How does an antibody hold a surface where greasy side chains, charges and bare backbone lie side by side? Covering the greasy parts is favorable, but each polar group buried along the way loses its water and needs a new partner. That was the problem posed by a site of strands and loops on an FHA domain-containing protein from Microbacteriaceae. Every structure and binding effect here came from a prediction model, so take them as plausible estimates that nobody measured.

The target sequence was: MDANERFLLQFSTGDSYAVRGGGLLGRHPAADPGTTATHLIRVPDAGRSVSKTHLQFGIDDGEFWILDRHSGNGTVLWAPGESPVRCEPGRRYRAPRGSRVEVGEQFFLLD

The starting antibody Fv, numbered sequentially along each chain, was: VH: EVQLVESGGGLVQPKGSLKLSCAASGFSFSSYGMNWVRQAPGKGLEWVARINRKANNYVTYYADSVKDRFTISRDDSQSMLYLQMNNLKTEDTAMYYCVRALFEYWGQGTSVTVSS VL: DIQMTQSPASLSASVGETVTITCRASGNIGSFLAWFQQKQGKSPQLLVYNANFLADGVPSRFSGSGSGTQYSLKINSLQPEDFGSYYCQHFISNPSTFGGGTKLEIK

At the outset, the heavy chain covered the target's S12 to D15, while the light chain lay across its L8, Q10, R100 and L109 to D111. A script chose the mutations, and each variant was compared with the running best.

We begin with heavy-chain E104Y and light-chain F91Y, which together sharply decreased predicted affinity. E104, in CDR-H3, had only grazed target S12. F91, in CDR-L3, had rested on target L109 and hydrogen-bonded to Q10 through its backbone. The model could not place the variant reliably, leaving either tyrosine a suspect.

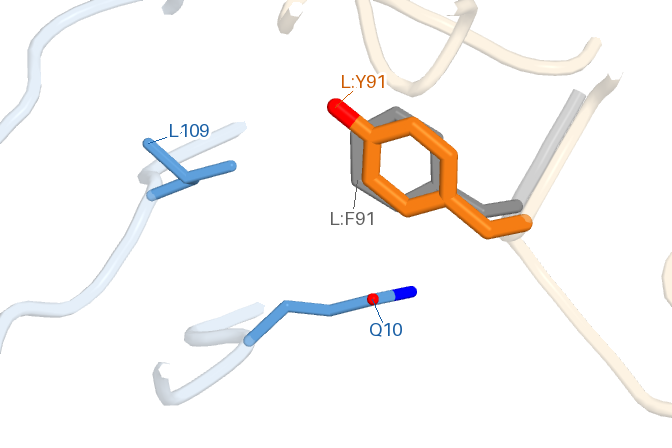
Light-chain F91Y is shown with target Q10 and L109, with the old side chain gray, the new one orange and target residues blue. Throughout, dashed lines are the polar contacts of just the one model drawn; the text goes by what most predictions agree on, which may be fewer bonds.

Heavy-chain Y32T with light-chain F32T was predicted to be very harmful. The CDR-H1 tyrosine had covered target S12 and T13, and the CDR-L1 phenylalanine had spanned L8, Q10 and L109 to D111. No dependable complex emerged, perhaps because threonine cannot replace a ring's broad face.

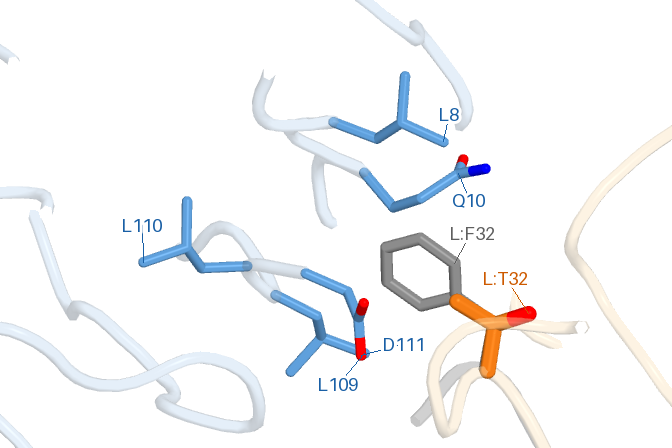
Light-chain F32T is overlaid on the earlier design's pose, with target L8, Q10 and L109 to D111.

With heavy-chain G33Y/N56K, predicted affinity decreased steeply. G33 had shared a backbone-to-backbone hydrogen bond with target T13, while N56, in CDR-H2, brushed D15. The variant's placement was uncertain, but a bulky ring might well obstruct so close an approach of two backbones.

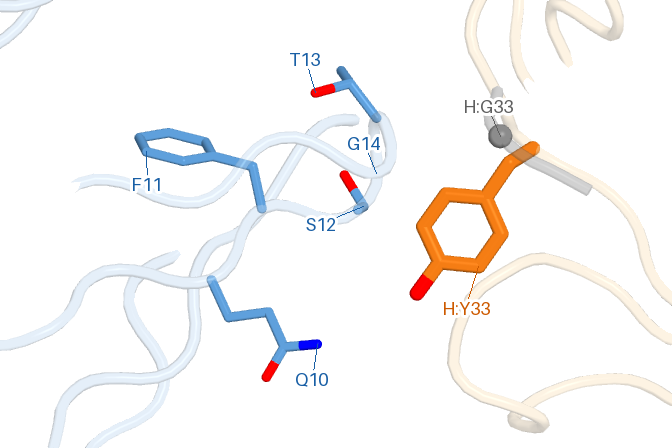
Heavy-chain G33Y is shown beside target Q10 to G14.

Light-chain F53Y, a single added hydroxyl in CDR-L2, was predicted to be harmful. Phenylalanine had leaned on target P80, whereas tyrosine hydrogen-bonded to the backbone of W78 and G98. Those bonds presumably failed to repay the lost packing and the cost of stripping water from polar groups.

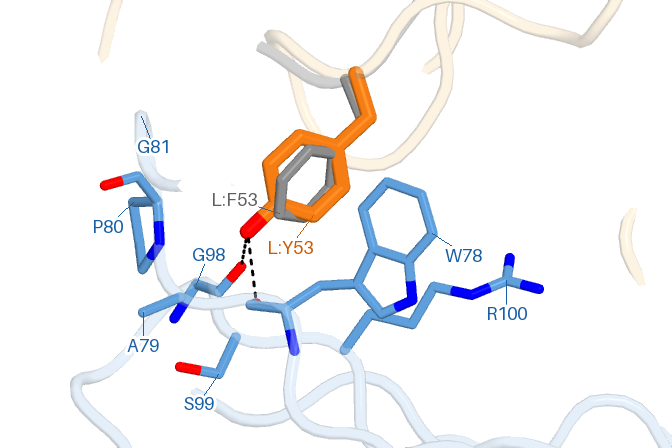
Light-chain F53Y appears with target W78 to G81 and G98 to R100.

Light-chain N94Q increased predicted affinity and became the running best. Neither amide kept steady contact with the target from this CDR-L3 position, so the contacts offered no explanation.

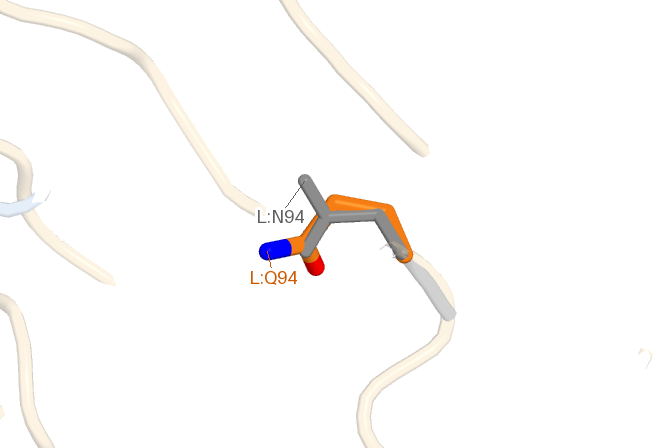
Light-chain N94Q is shown with no target residue near enough to draw.

Combining heavy-chain R50S with light-chain N50I brought a large decrease in predicted affinity. Both original residues had hydrogen-bonded to target backbone, R50 at G14 and N50 at G98, and N50 also lay against L109. Serine is much shorter than arginine and isoleucine's side chain cannot hydrogen-bond, which may be why no convincing arrangement was found.

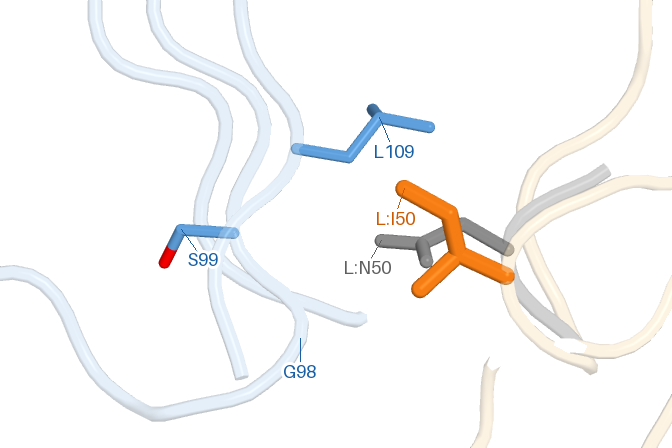
Light-chain N50I is superimposed on the earlier design's pose, with target G98, S99 and L109.

Light-chain Y49P/N50S was predicted to do serious harm. Y49, a framework residue, had hydrogen-bonded to target R100 and packed against both R100 and L109. Proline would give up that ring and could distort the strand, while serine might fall short of N50's partner, target G98. The model settled on no trustworthy pose.

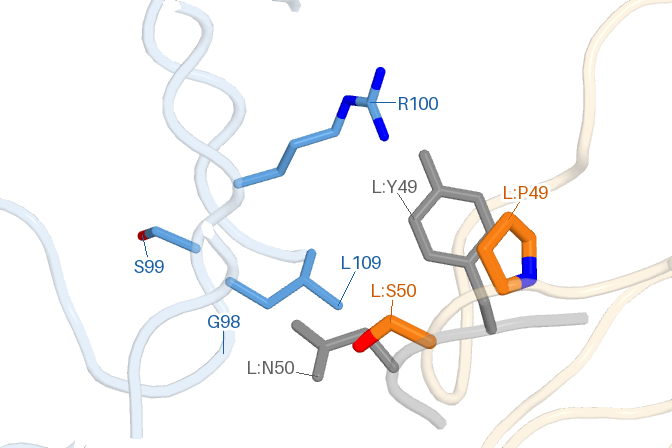
Light-chain Y49P/N50S is shown with target G98 to R100 and L109.

Heavy-chain S28T with light-chain A51R was predicted to be helpful, and both were carried forward. In CDR-H1, serine had scarcely reached target A46, but threonine, with its extra methyl, packed against it. In CDR-L2, arginine skimmed target G98 where alanine had made no lasting contact. The methyl was a plausible contributor, though neither mutation was tested alone.

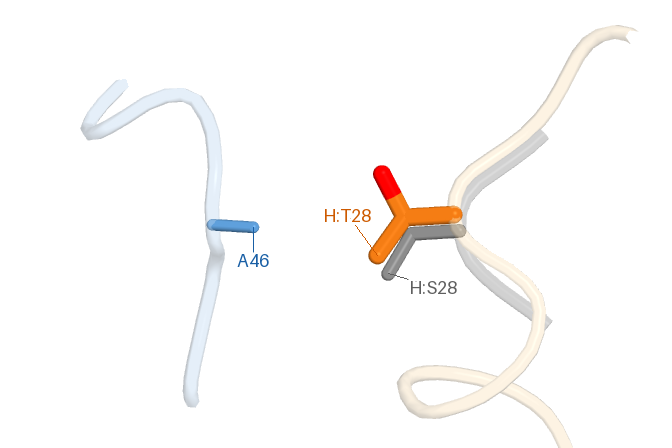
Heavy-chain S28T is shown next to target A46.

For heavy-chain T28Y/Y32N, predicted affinity decreased greatly. T28 had been touching target A46, and Y32 by now hydrogen-bonded to Q106 as well as covering S12 and T13. Without a reliable structure, we could not separate possible crowding at one position from loss of the ring at the other.

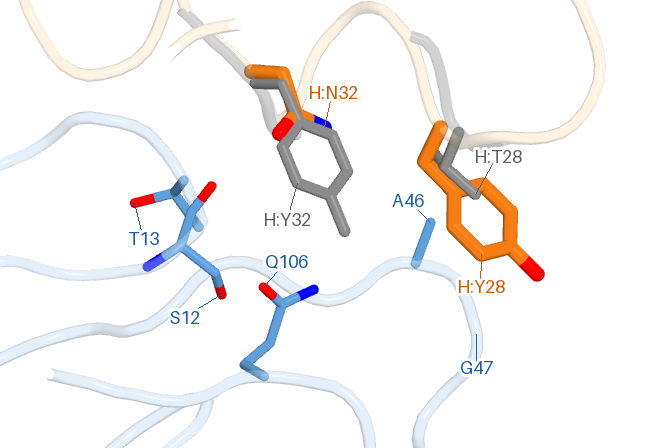
Heavy-chain T28Y/Y32N appears with target S12, T13, A46, G47 and Q106.

Predicted affinity increased with heavy-chain G33A/N52G, making this the running best. Alanine kept the backbone bond to target T13, so there was evidently room for a methyl. Position 52, in CDR-H2, had no steady target contact before or after. The gain might have come from loop shape, but the contacts did not account for it.

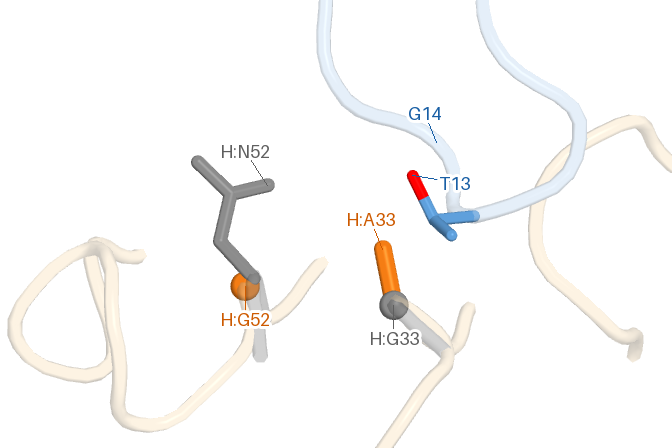
Heavy-chain G33A/N52G is shown with target T13 and G14.

Light-chain F32V/R51Y was predicted to be harmful. Valine still met target Q10 and D111 but lost L8, L109 and L110, the greasy part of the ring's footprint. Tyrosine at 51 merely grazed target P80, where arginine had grazed P80 and G98. Elsewhere, heavy-chain Y32 lost its bond to target Q106 and heavy-chain A101 left T13, suggesting a wider loosening.

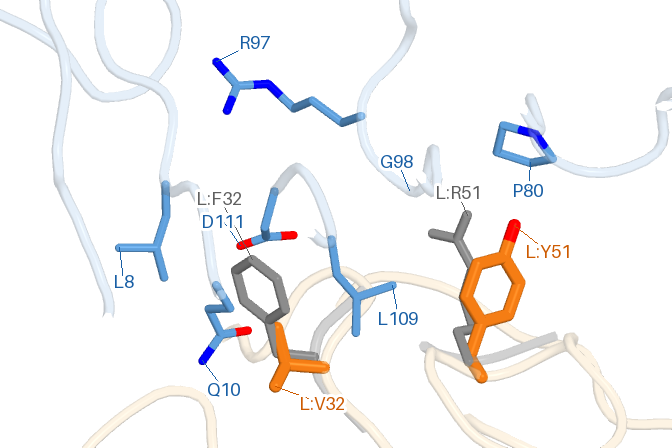
Light-chain F32V/R51Y is shown among target L8, Q10, P80, R97, G98, L109 and D111.

Pairing heavy-chain A33Y with light-chain G30S decreased predicted affinity drastically, and no credible pose remained. A33 had held the backbone bond to target T13, while G30, in CDR-L1, had only a glancing contact with D111. Tyrosine at 33 had now fared badly with different partners, consistent with a tight space.

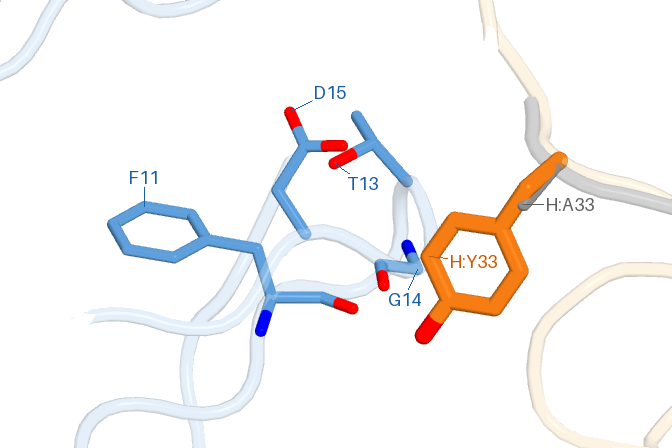
Heavy-chain A33Y is laid onto the earlier design's pose, with target F11 and T13 to D15.

Light-chain G30D/F32W was predicted to be severely harmful. Where glycine had been, aspartate pressed a negative charge against target D111. Tryptophan retained L8 and Q10 and hydrogen-bonded to D111, but gave up L109 and L110. Light-chain S31 also lost its backbone bond to D111. Repulsion and a poorly fitting ring probably outweighed the packing gained elsewhere.

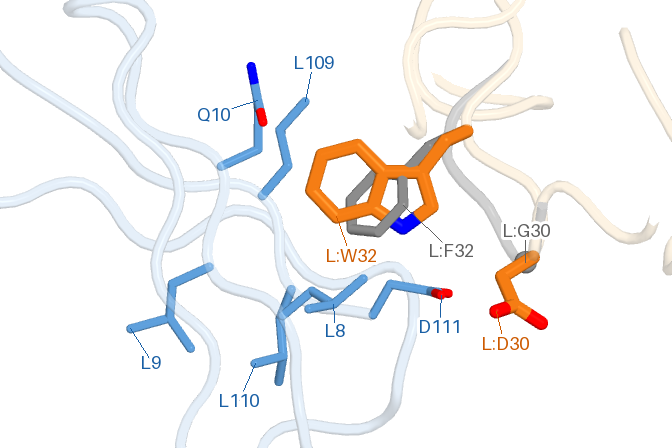
Light-chain G30D/F32W appears with target L8 to Q10 and L109 to D111.

Heavy-chain Y32R/N56D decreased predicted affinity. Arginine packed on target S12 and hydrogen-bonded to its backbone, but lacked tyrosine's contacts with T13 and Q106. N56, which by then hydrogen-bonded to target D15, became an acid facing an acid. Either change could have been costly.

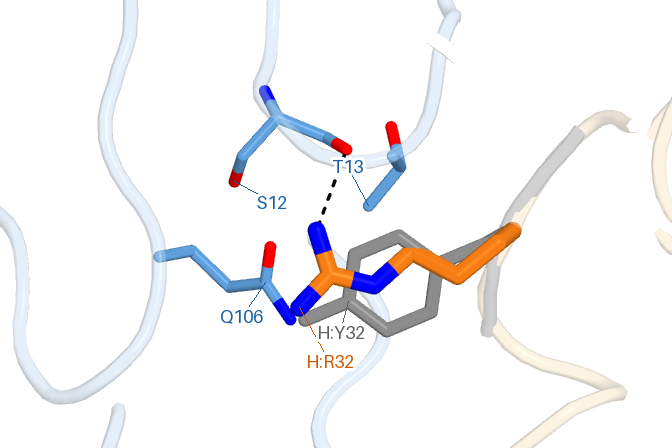
Heavy-chain Y32R is shown with target S12, T13 and Q106.

The model judged light-chain S31G/N52A harmful. S31, in CDR-L1, had bonded to target D111 through both backbone and side chain, whereas glycine hardly reached it. Alanine at 52 dropped faint contacts with target P80 and G81. Light-chain R51 gained a salt bridge to D111, apparently too little compensation, and light-chain F32 slipped off target L110.

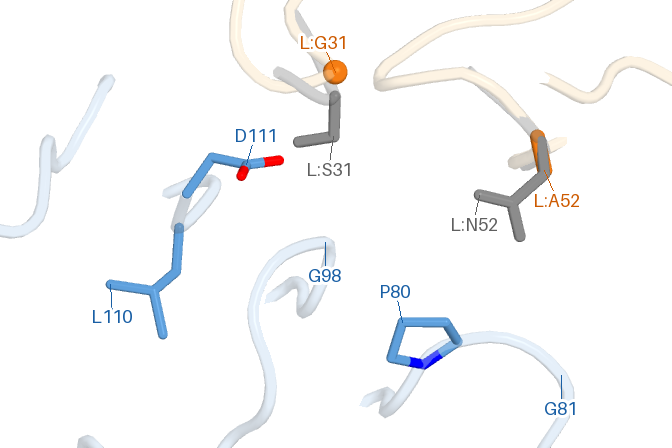
Light-chain S31G/N52A is shown with target P80, G81, G98, L110 and D111.

With heavy-chain R50Y and light-chain Y49W, predicted affinity decreased. Tyrosine at 50 preserved the hydrogen bond to the backbone of target G14. Tryptophan at 49, however, traded the R100 bond and L109 packing for contact with target F107, and light-chain F91 stopped packing on Q10. That pointed toward the tryptophan, although losing arginine's charge may also have mattered.

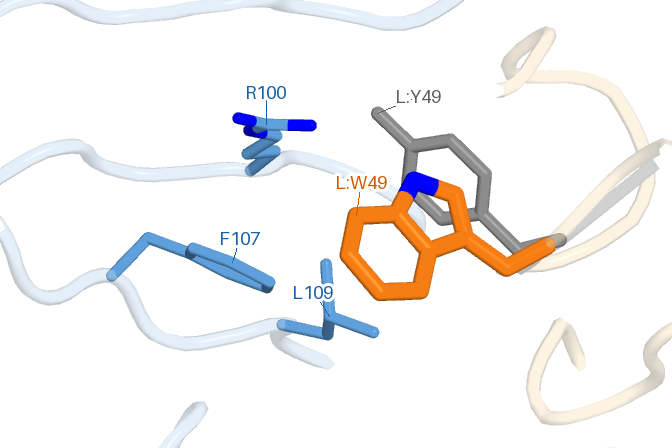
Light-chain Y49W appears with target R100, F107 and L109.

The best design overall therefore carried heavy-chain S28T/G33A/N52G and light-chain A51R/N94Q. Its predicted affinity was greatly increased over the start, and its interface was modelled with confidence.

Its sequence was: VH: EVQLVESGGGLVQPKGSLKLSCAASGFTFSSYAMNWVRQAPGKGLEWVARIGRKANNYVTYYADSVKDRFTISRDDSQSMLYLQMNNLKTEDTAMYYCVRALFEYWGQGTSVTVSS VL: DIQMTQSPASLSASVGETVTITCRASGNIGSFLAWFQQKQGKSPQLLVYNRNFLADGVPSRFSGSGSGTQYSLKINSLQPEDFGSYYCQHFISQPSTFGGGTKLEIK

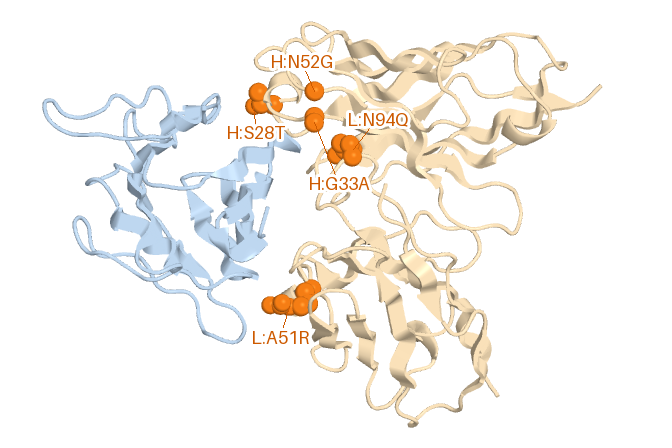
The whole final complex is shown with the target pale blue, the binder pale orange and side chains that differ from the start as orange spheres.

So what did this target want? Bearing in mind that most mutations came in pairs, the predictions favored keeping the central contacts and adjusting their surroundings. On the light chain, that meant phenylalanines at 32 and 91 over the target's L109 and Q10 patch, and another at 53, which ended up against W78 and R100. It also meant polar partners of the right reach: Y49 for target R100, N50 for the G98 backbone and S31 for D111.

On the heavy chain, the predictions favored tyrosine at 32 over target S12 and T13, a small residue at 33 for the backbone bond, and R50 reaching G14. R53 and N56 complemented target D15, A101 and L102 packed on T13, S12 and F107, and threonine at 28 met A46. What they argued against was bulk at heavy-chain 33, acids facing target D15 or D111, and replacing well-seated rings, even when the replacement offered a new hydrogen bond.